The target is a stress-response A/B barrel domain-containing protein from Oceanospirillales.

Target sequence: MIQHVVLFKLKPDATREQITVMDQSLAALCHSVEGLLFYSGGPNNSPENLERGYNFGFVMAFTDVKARDNYLPHPEHERVKEIIGELLLDAEDNVLVYDYEI

Starting nanobody binder (both chains numbered sequentially): QVQLVESGGGLVQAGGSLRLSCAASGLISGILAMGWFRQAPGKEREFVAAITWDGRTVYADSVKGRFTISRDNSKNTQYLQMNSLKPEDTAVYYCAAVRFSEDSPFLLEAYWGQGTQVTVSS

Predicted complex (target, then binder):
Amino acid sequence: MIQHVVLFKLKPDATREQITVMDQSLAALCHSVEGLLFYSGGPNNSPENLERGYNFGFVMAFTDVKARDNYLPHPEHERVKEIIGELLLDAEDNVLVYDYEI
Amino acid sequence: QVQLVESGGGLVQAGGSLRLSCAASGLISGILAMGWFRQAPGKEREFVAAITWDGRTVYADSVKGRFTISRDNSKNTQYLQMNSLKPEDTAVYYCAAVRFSEDSPFLLEAYWGQGTQVTVSS
């Protein structure tokens, strides 16, 4: 299985409603992308001040490398990326991605 | 900690059927999905089938229409019904489960059974 971990730097003026729409759109991918087993995401609530500007994160699990590789260019994922793009801070490091096998 | 115990493997002729079982015990609350992987000699472990906590099923293309995964909610047990077996289905079959780590909500922990041999003779 593949764990797909993503952290975002969202704009400071992104509203709670906009973030909720993004979160729900990501979660809905579980029903349109084959091999995407579950999604969990949310805003940072750590009191440690170690987030480095990343204020939203999520995890997805994929059945295998093939399912993860098919997800990346998937049309429904591309549609959700348009929603995400409107909320991302304008910075070259606004997305952090870390995938590993479990 | 989650313990997984497989049963139901064996020798069967091509075209035959087997039913694999996997019973989960221990920290079973918070299991997000259970499933089966297989590994043939000299090959990488490959995905076979999974069932999510909310009942969605996923199958590898090579087994679609032949294999069915199901779950008995009262027994914390999942089943793999394998029909129309082929020699290429010969492998060690591993039960797997995944849950969130208790210490970090972004980390997943995977648990694996010992494996059960399935041999399909021509």

All structures and outcomes described here are computed predictions, and none rests on a measurement.

The first mutant combines binder replacements D54N in CDR2 and F106L in CDR3. D54 only grazes target H31, while F106 lies against target strand residues G57, F58 and V59. Computed against the starting design, the pair is negative for binding, so the start remains the incumbent. N54 makes no stable contact. L106 keeps only V59 but adds a backbone hydrogen bond to target Q3, and the salt bridge from binder D61 to target K66 disappears. Leucine may cover the strand less well than an aromatic ring, although the two replacements cannot be separated.

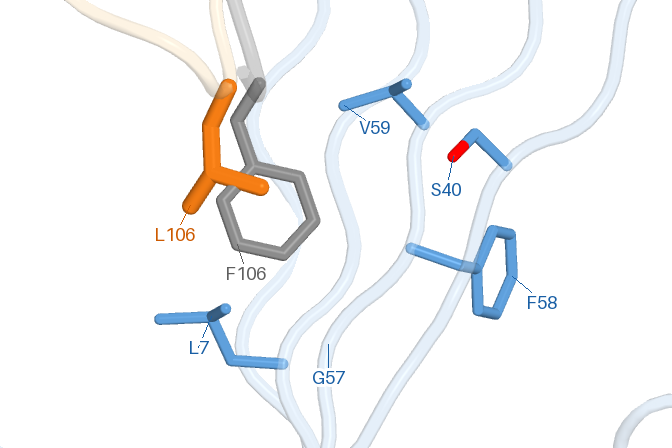
F106L near target G57, F58 and V59, with the old side chain gray, the new one orange and target residues blue. Dashes in these pictures mark polar contacts in a single prediction; the text goes by what most predictions agree on, which may be fewer bonds.

V98F enlarges a CDR3 residue that touches target M1. The reading on this mutant is a probable loss in predicted affinity, and valine is retained. F98 still meets M1, but binder F37 no longer does, suggesting that the ring displaces an existing contact without adding one.

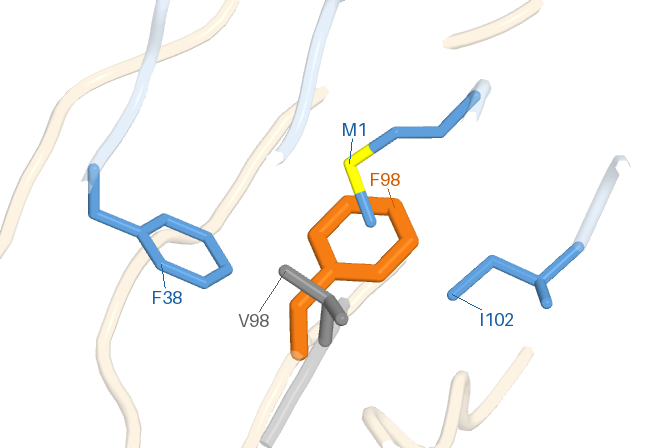
V98F with target M1, F38 and I102.

F100L replaces a CDR3 ring that rests on target F38, S40 and V59. Predicted affinity stays about the same, and the incumbent is unchanged. L100 touches only F38, so hydrophobic contact with that residue may supply most of what this position contributes.

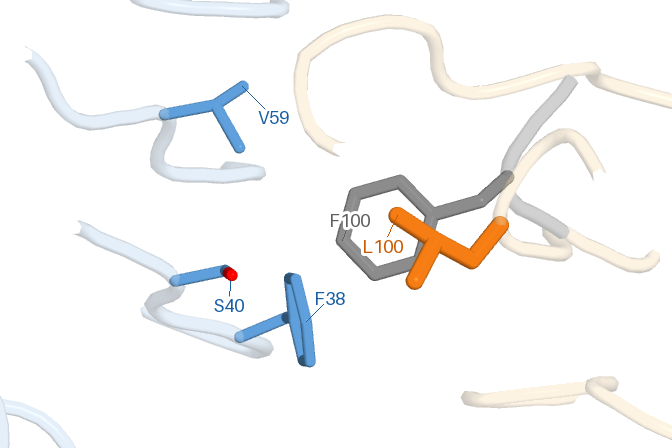
F100L with target F38, S40 and V59.

A110M lengthens a CDR3 side chain adjoining target I102. Relative to the incumbent, it is likely detrimental to modelled binding and is dropped. M110 reaches both I102 and target M1, while binder F37 loses M1. As with V98F, extra bulk near the target's N terminus appears to compete with existing packing.

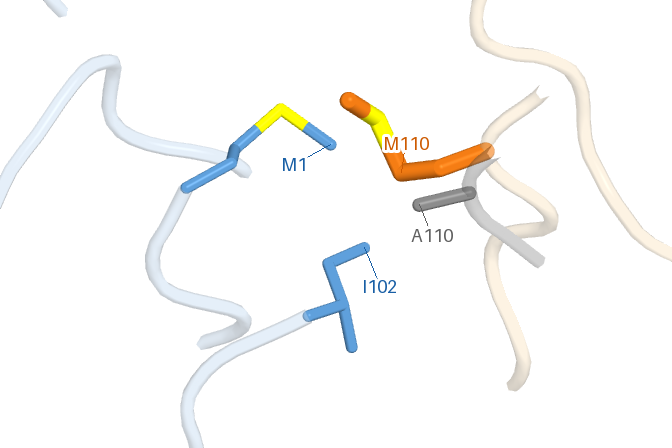
A110M with target M1 and I102.

L108I alters a CDR3 residue that packs against target Q3, F38, A61 and I102 and hydrogen-bonds to Q3 through its backbone. Evaluated in the model, the replacement hurts binding, so leucine stays. I108 preserves the hydrogen bond but loses A61, although binder W112 gains target M1. Branching nearer the backbone may fit this hydrophobic patch less well.

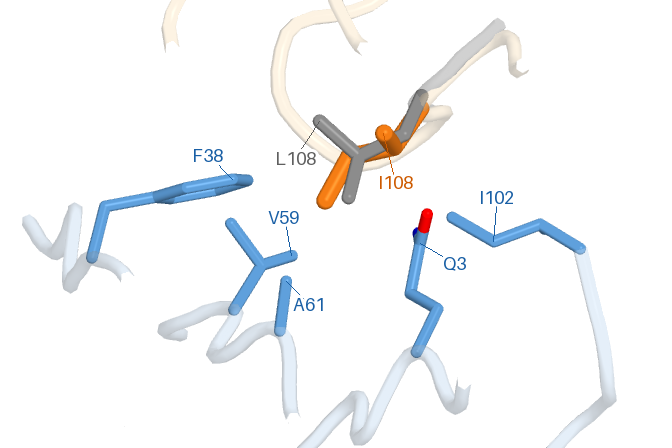
L108I with target Q3, F38, V59, A61 and I102.

P105G removes a CDR3 proline that has no persistent target contact. Computed against the incumbent, it is positive for binding, and this mutant becomes the new incumbent. G105 also stays clear of the target, but binder R56 now touches target H31 and binder W112 touches target M1. The benefit is presumably indirect, with a more flexible loop letting the binder settle differently.

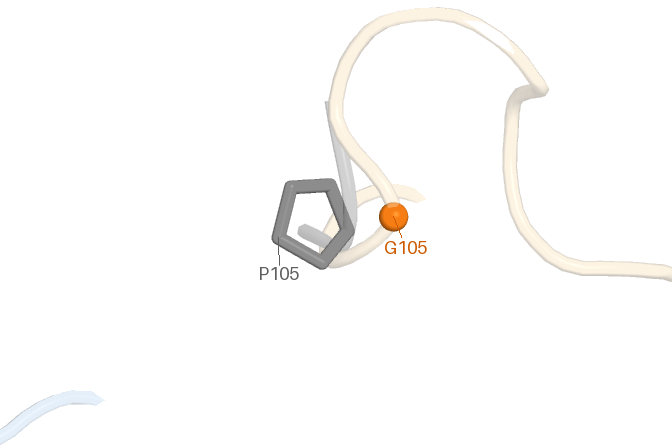
P105G, with no target residue near enough to draw.

T52Q extends a CDR2 residue that sits against target L37. The model points to a probable large loss in affinity, and threonine is kept. Q52 retains L37 and hydrogen-bonds to its backbone. However, binder R56 loses its hydrogen bonds to the target backbone at L36 and L37, along with its contact with C30. Glutamine seems to displace a more valuable partner from these backbone groups.

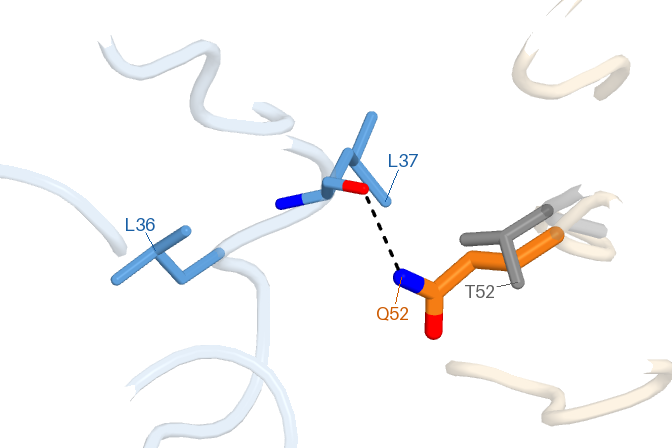
T52Q with target L36 and L37.

F106Y adds a hydroxyl to the CDR3 ring covering target G57, F58 and V59. Predicted affinity goes down, and the incumbent stands. Y106 holds no consistent contact with the target, perhaps because this surface offers neither room nor a partner for the hydroxyl.

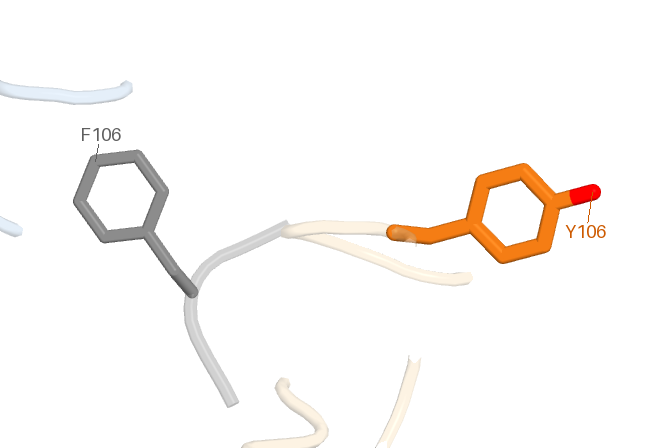
F106Y, with the earlier binder superposed on the new pose and no target residue near enough to draw.

L32V shortens a CDR1 side chain that leans on target F38. It is predicted to be strongly beneficial for binding, and the mutant takes over as incumbent, carrying P105G with it. V32 keeps F38, and neighboring binder A33 now reaches target L37. The smaller hydrophobic side chain plausibly lets CDR1 approach the strand more closely.

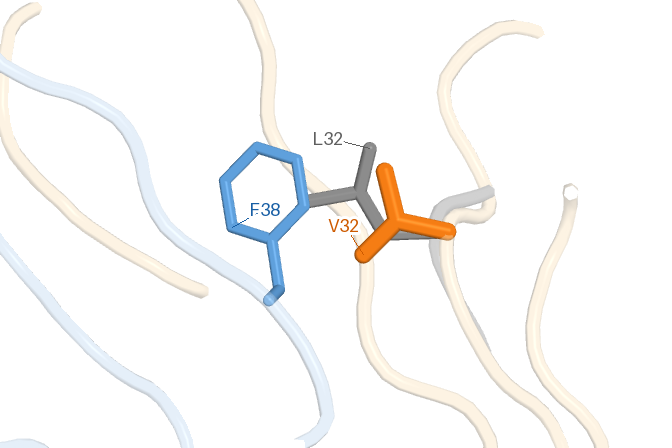
L32V with target F38.

I28T and A33F are introduced together in CDR1, where I28 has no regular target contact and A33 touches target L37. In the model the pair helps binding, and both replacements enter the incumbent. T28 remains off the interface, whereas F33 spans target M1, L37, F38 and A61. Binder F47 and V58 gain L37, while binder T52 loses it. Binder F47 also loses target D64, binder R56 loses target C30, and binder D61 comes near the like-charged target E34. Filling a hydrophobic patch with F33 is a plausible explanation, but neither replacement is tested alone.

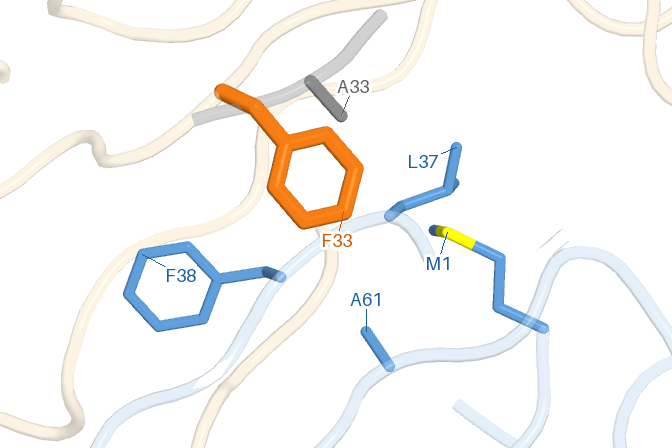
A33F with target M1, L37, F38 and A61.

V58Y places an aromatic side chain at a binder CDR2 position that contacts target L37. Computed against the incumbent, it is negative for binding and is set aside. Y58 keeps L37 and hydrogen-bonds to the backbone of target C30, and binder A50 gains L37. Yet binder R56 loses its hydrogen bond to the L37 backbone. As with T52Q, a new polar contact may not repay the disruption of R56.

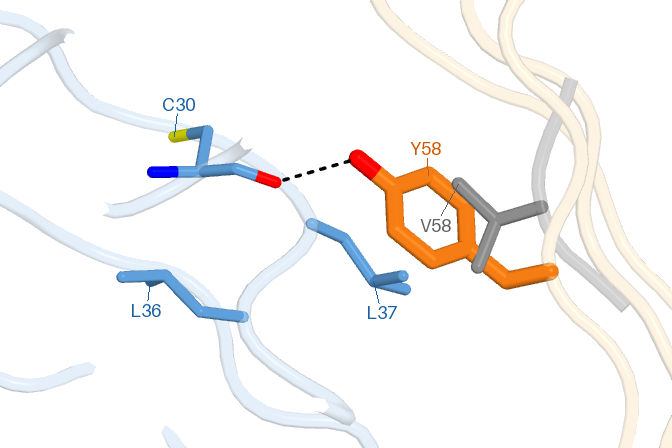
V58Y with target C30, L36 and L37.

F100K and L108Y are combined in CDR3. In the incumbent, F100 contacts target F38 and S40, and L108 contacts target Q3, F38 and V59. The reading is a probable large drop in predicted affinity, and neither is adopted. K100 finds no lasting contact. Y108 keeps the backbone hydrogen bond to Q3 and packs against F38, S40 and V59, also hydrogen-bonding to S40. Binder V98 gains target F38 and binder F106 gains target L7, but binder F33 loses target A61. Either the added charge or the bulkier ring could be responsible.

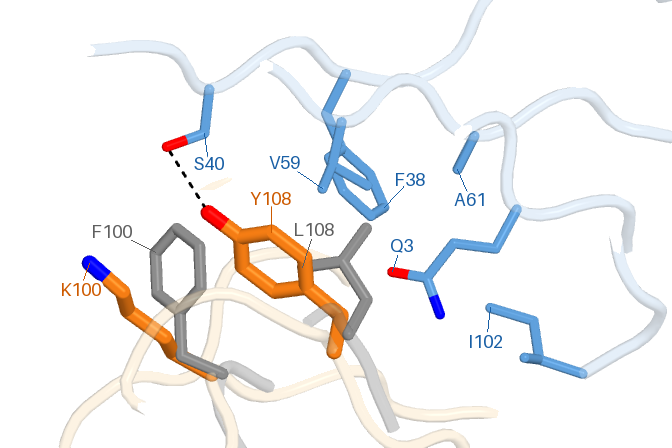
L108Y and F100K with target Q3, F38, S40, V59, A61 and I102.

V32W puts the largest side chain at the CDR1 position facing target F38. Predicted affinity falls sharply, and valine remains. The mutant cannot be placed on the target with confidence, so its contacts offer no explanation. Crowding would be consistent with the earlier preference for valine over leucine.

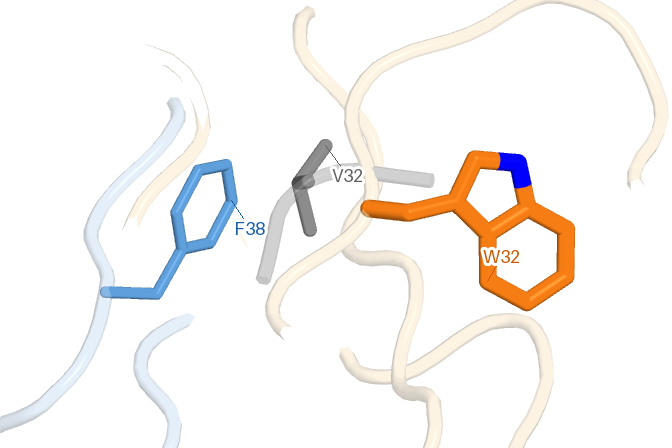
V32W with target F38, the mutant superposed on the earlier design's pose.

A110R brings a long, charged side chain to the CDR3 position beside target I102. It is predicted to be highly detrimental to binding and is discarded. R110 touches target M1 and I102 and hydrogen-bonds to the I102 backbone, while binder W112 loses M1. This resembles the crowding inferred for methionine, possibly compounded by partial burial of a charge.

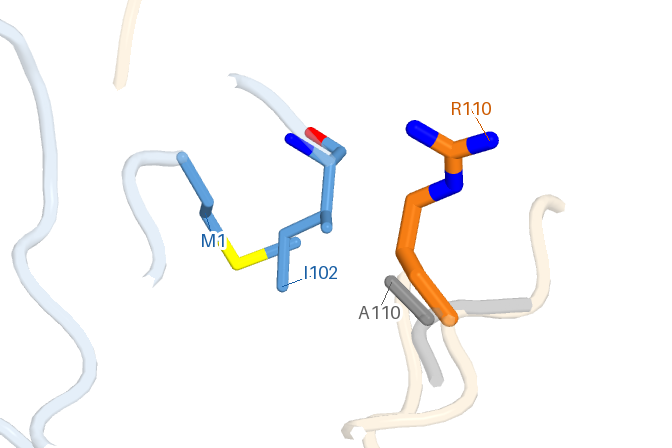
A110R with target M1 and I102.

L107F enlarges a CDR3 residue that, in the incumbent, rests on target V5. On evaluation it hurts modelled binding severely, so leucine is retained. F107 reaches target Q3, V5 and Y100. Elsewhere, binder A50, R56 and F100 gain target L37, C30 and V59, respectively, and binder F47 loses L37. These mostly added contacts do not explain the decline.

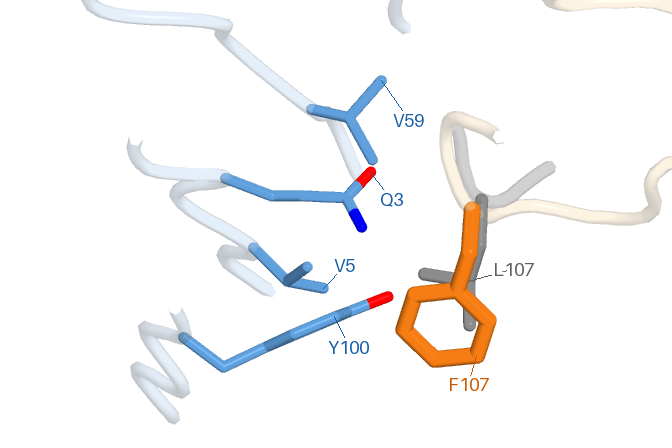
L107F with target Q3, V5, V59 and Y100.

R56F in CDR2 is paired with A110V in CDR3. R56 hydrogen-bonds to the backbone of target L37, and A110 touches target I102. Computed against the incumbent, the pair is negative for binding and is not kept. F56 lies against target H31 without that hydrogen bond, and V110 meets target M1 and I102. Both the missing donor and the added bulk echo earlier losses, but their shares are unresolved.

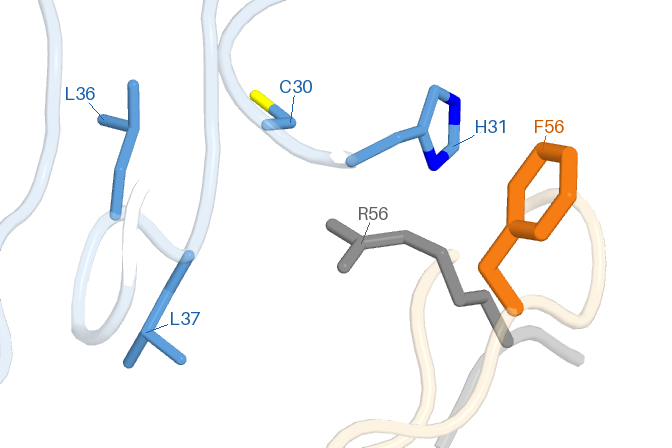
R56F with target C30, H31, L36 and L37.

F100N substitutes a small polar side chain for the CDR3 ring on target F38 and S40. The model indicates a probable loss in affinity, leaving the incumbent in place. N100 makes no sustained contact. Since leucine keeps F38 and is tolerated, this position appears to need hydrophobicity more than aromaticity.

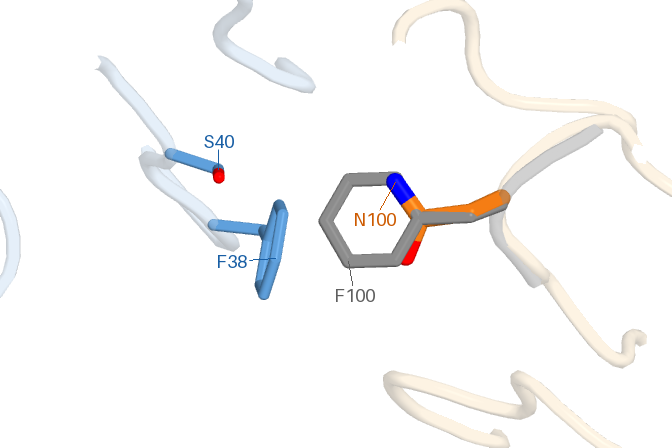
F100N with target F38 and S40.

The best design overall carries I28T, L32V, A33F and P105G. Its interface is modelled with confidence, and its predicted binding is far better than that of the start.

Final sequence: QVQLVESGGGLVQAGGSLRLSCAASGLTSGIVFMGWFRQAPGKEREFVAAITWDGRTVYADSVKGRFTISRDNSKNTQYLQMNSLKPEDTAVYYCAAVRFSEDSGFLLEAYWGQGTQVTVSS

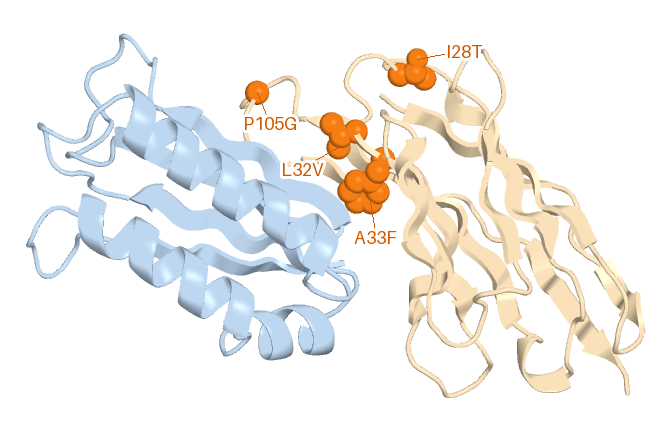
The final complex, with the target pale blue, the binder pale orange and side chains that differ from the start as orange spheres.

The predictions favor closely fitted hydrophobic coverage of the target's strands, centered on M1, L37, F38 and V59. On the binder, this means a compact valine at 32, a hydrophobic residue at 100, phenylalanine at 106 and leucines at 107 and 108, with the backbone of 108 bonded to target Q3. Phenylalanine at 33 is supported only together with T28, and glycine at 105 appears to help without touching the target. The main polar feature to preserve in CDR2 is the hydrogen bond from binder R56 to the target L37 backbone.

The predictions disfavor enlarging binder positions 52 and 58 near that bond, or 98 and 110 near target M1. They also disfavor a bulky ring at 32 or 107 and polar groups at 100 or 106. Against this target, an added contact or hydrogen bond often accompanies weaker predicted binding, especially when it displaces an existing one.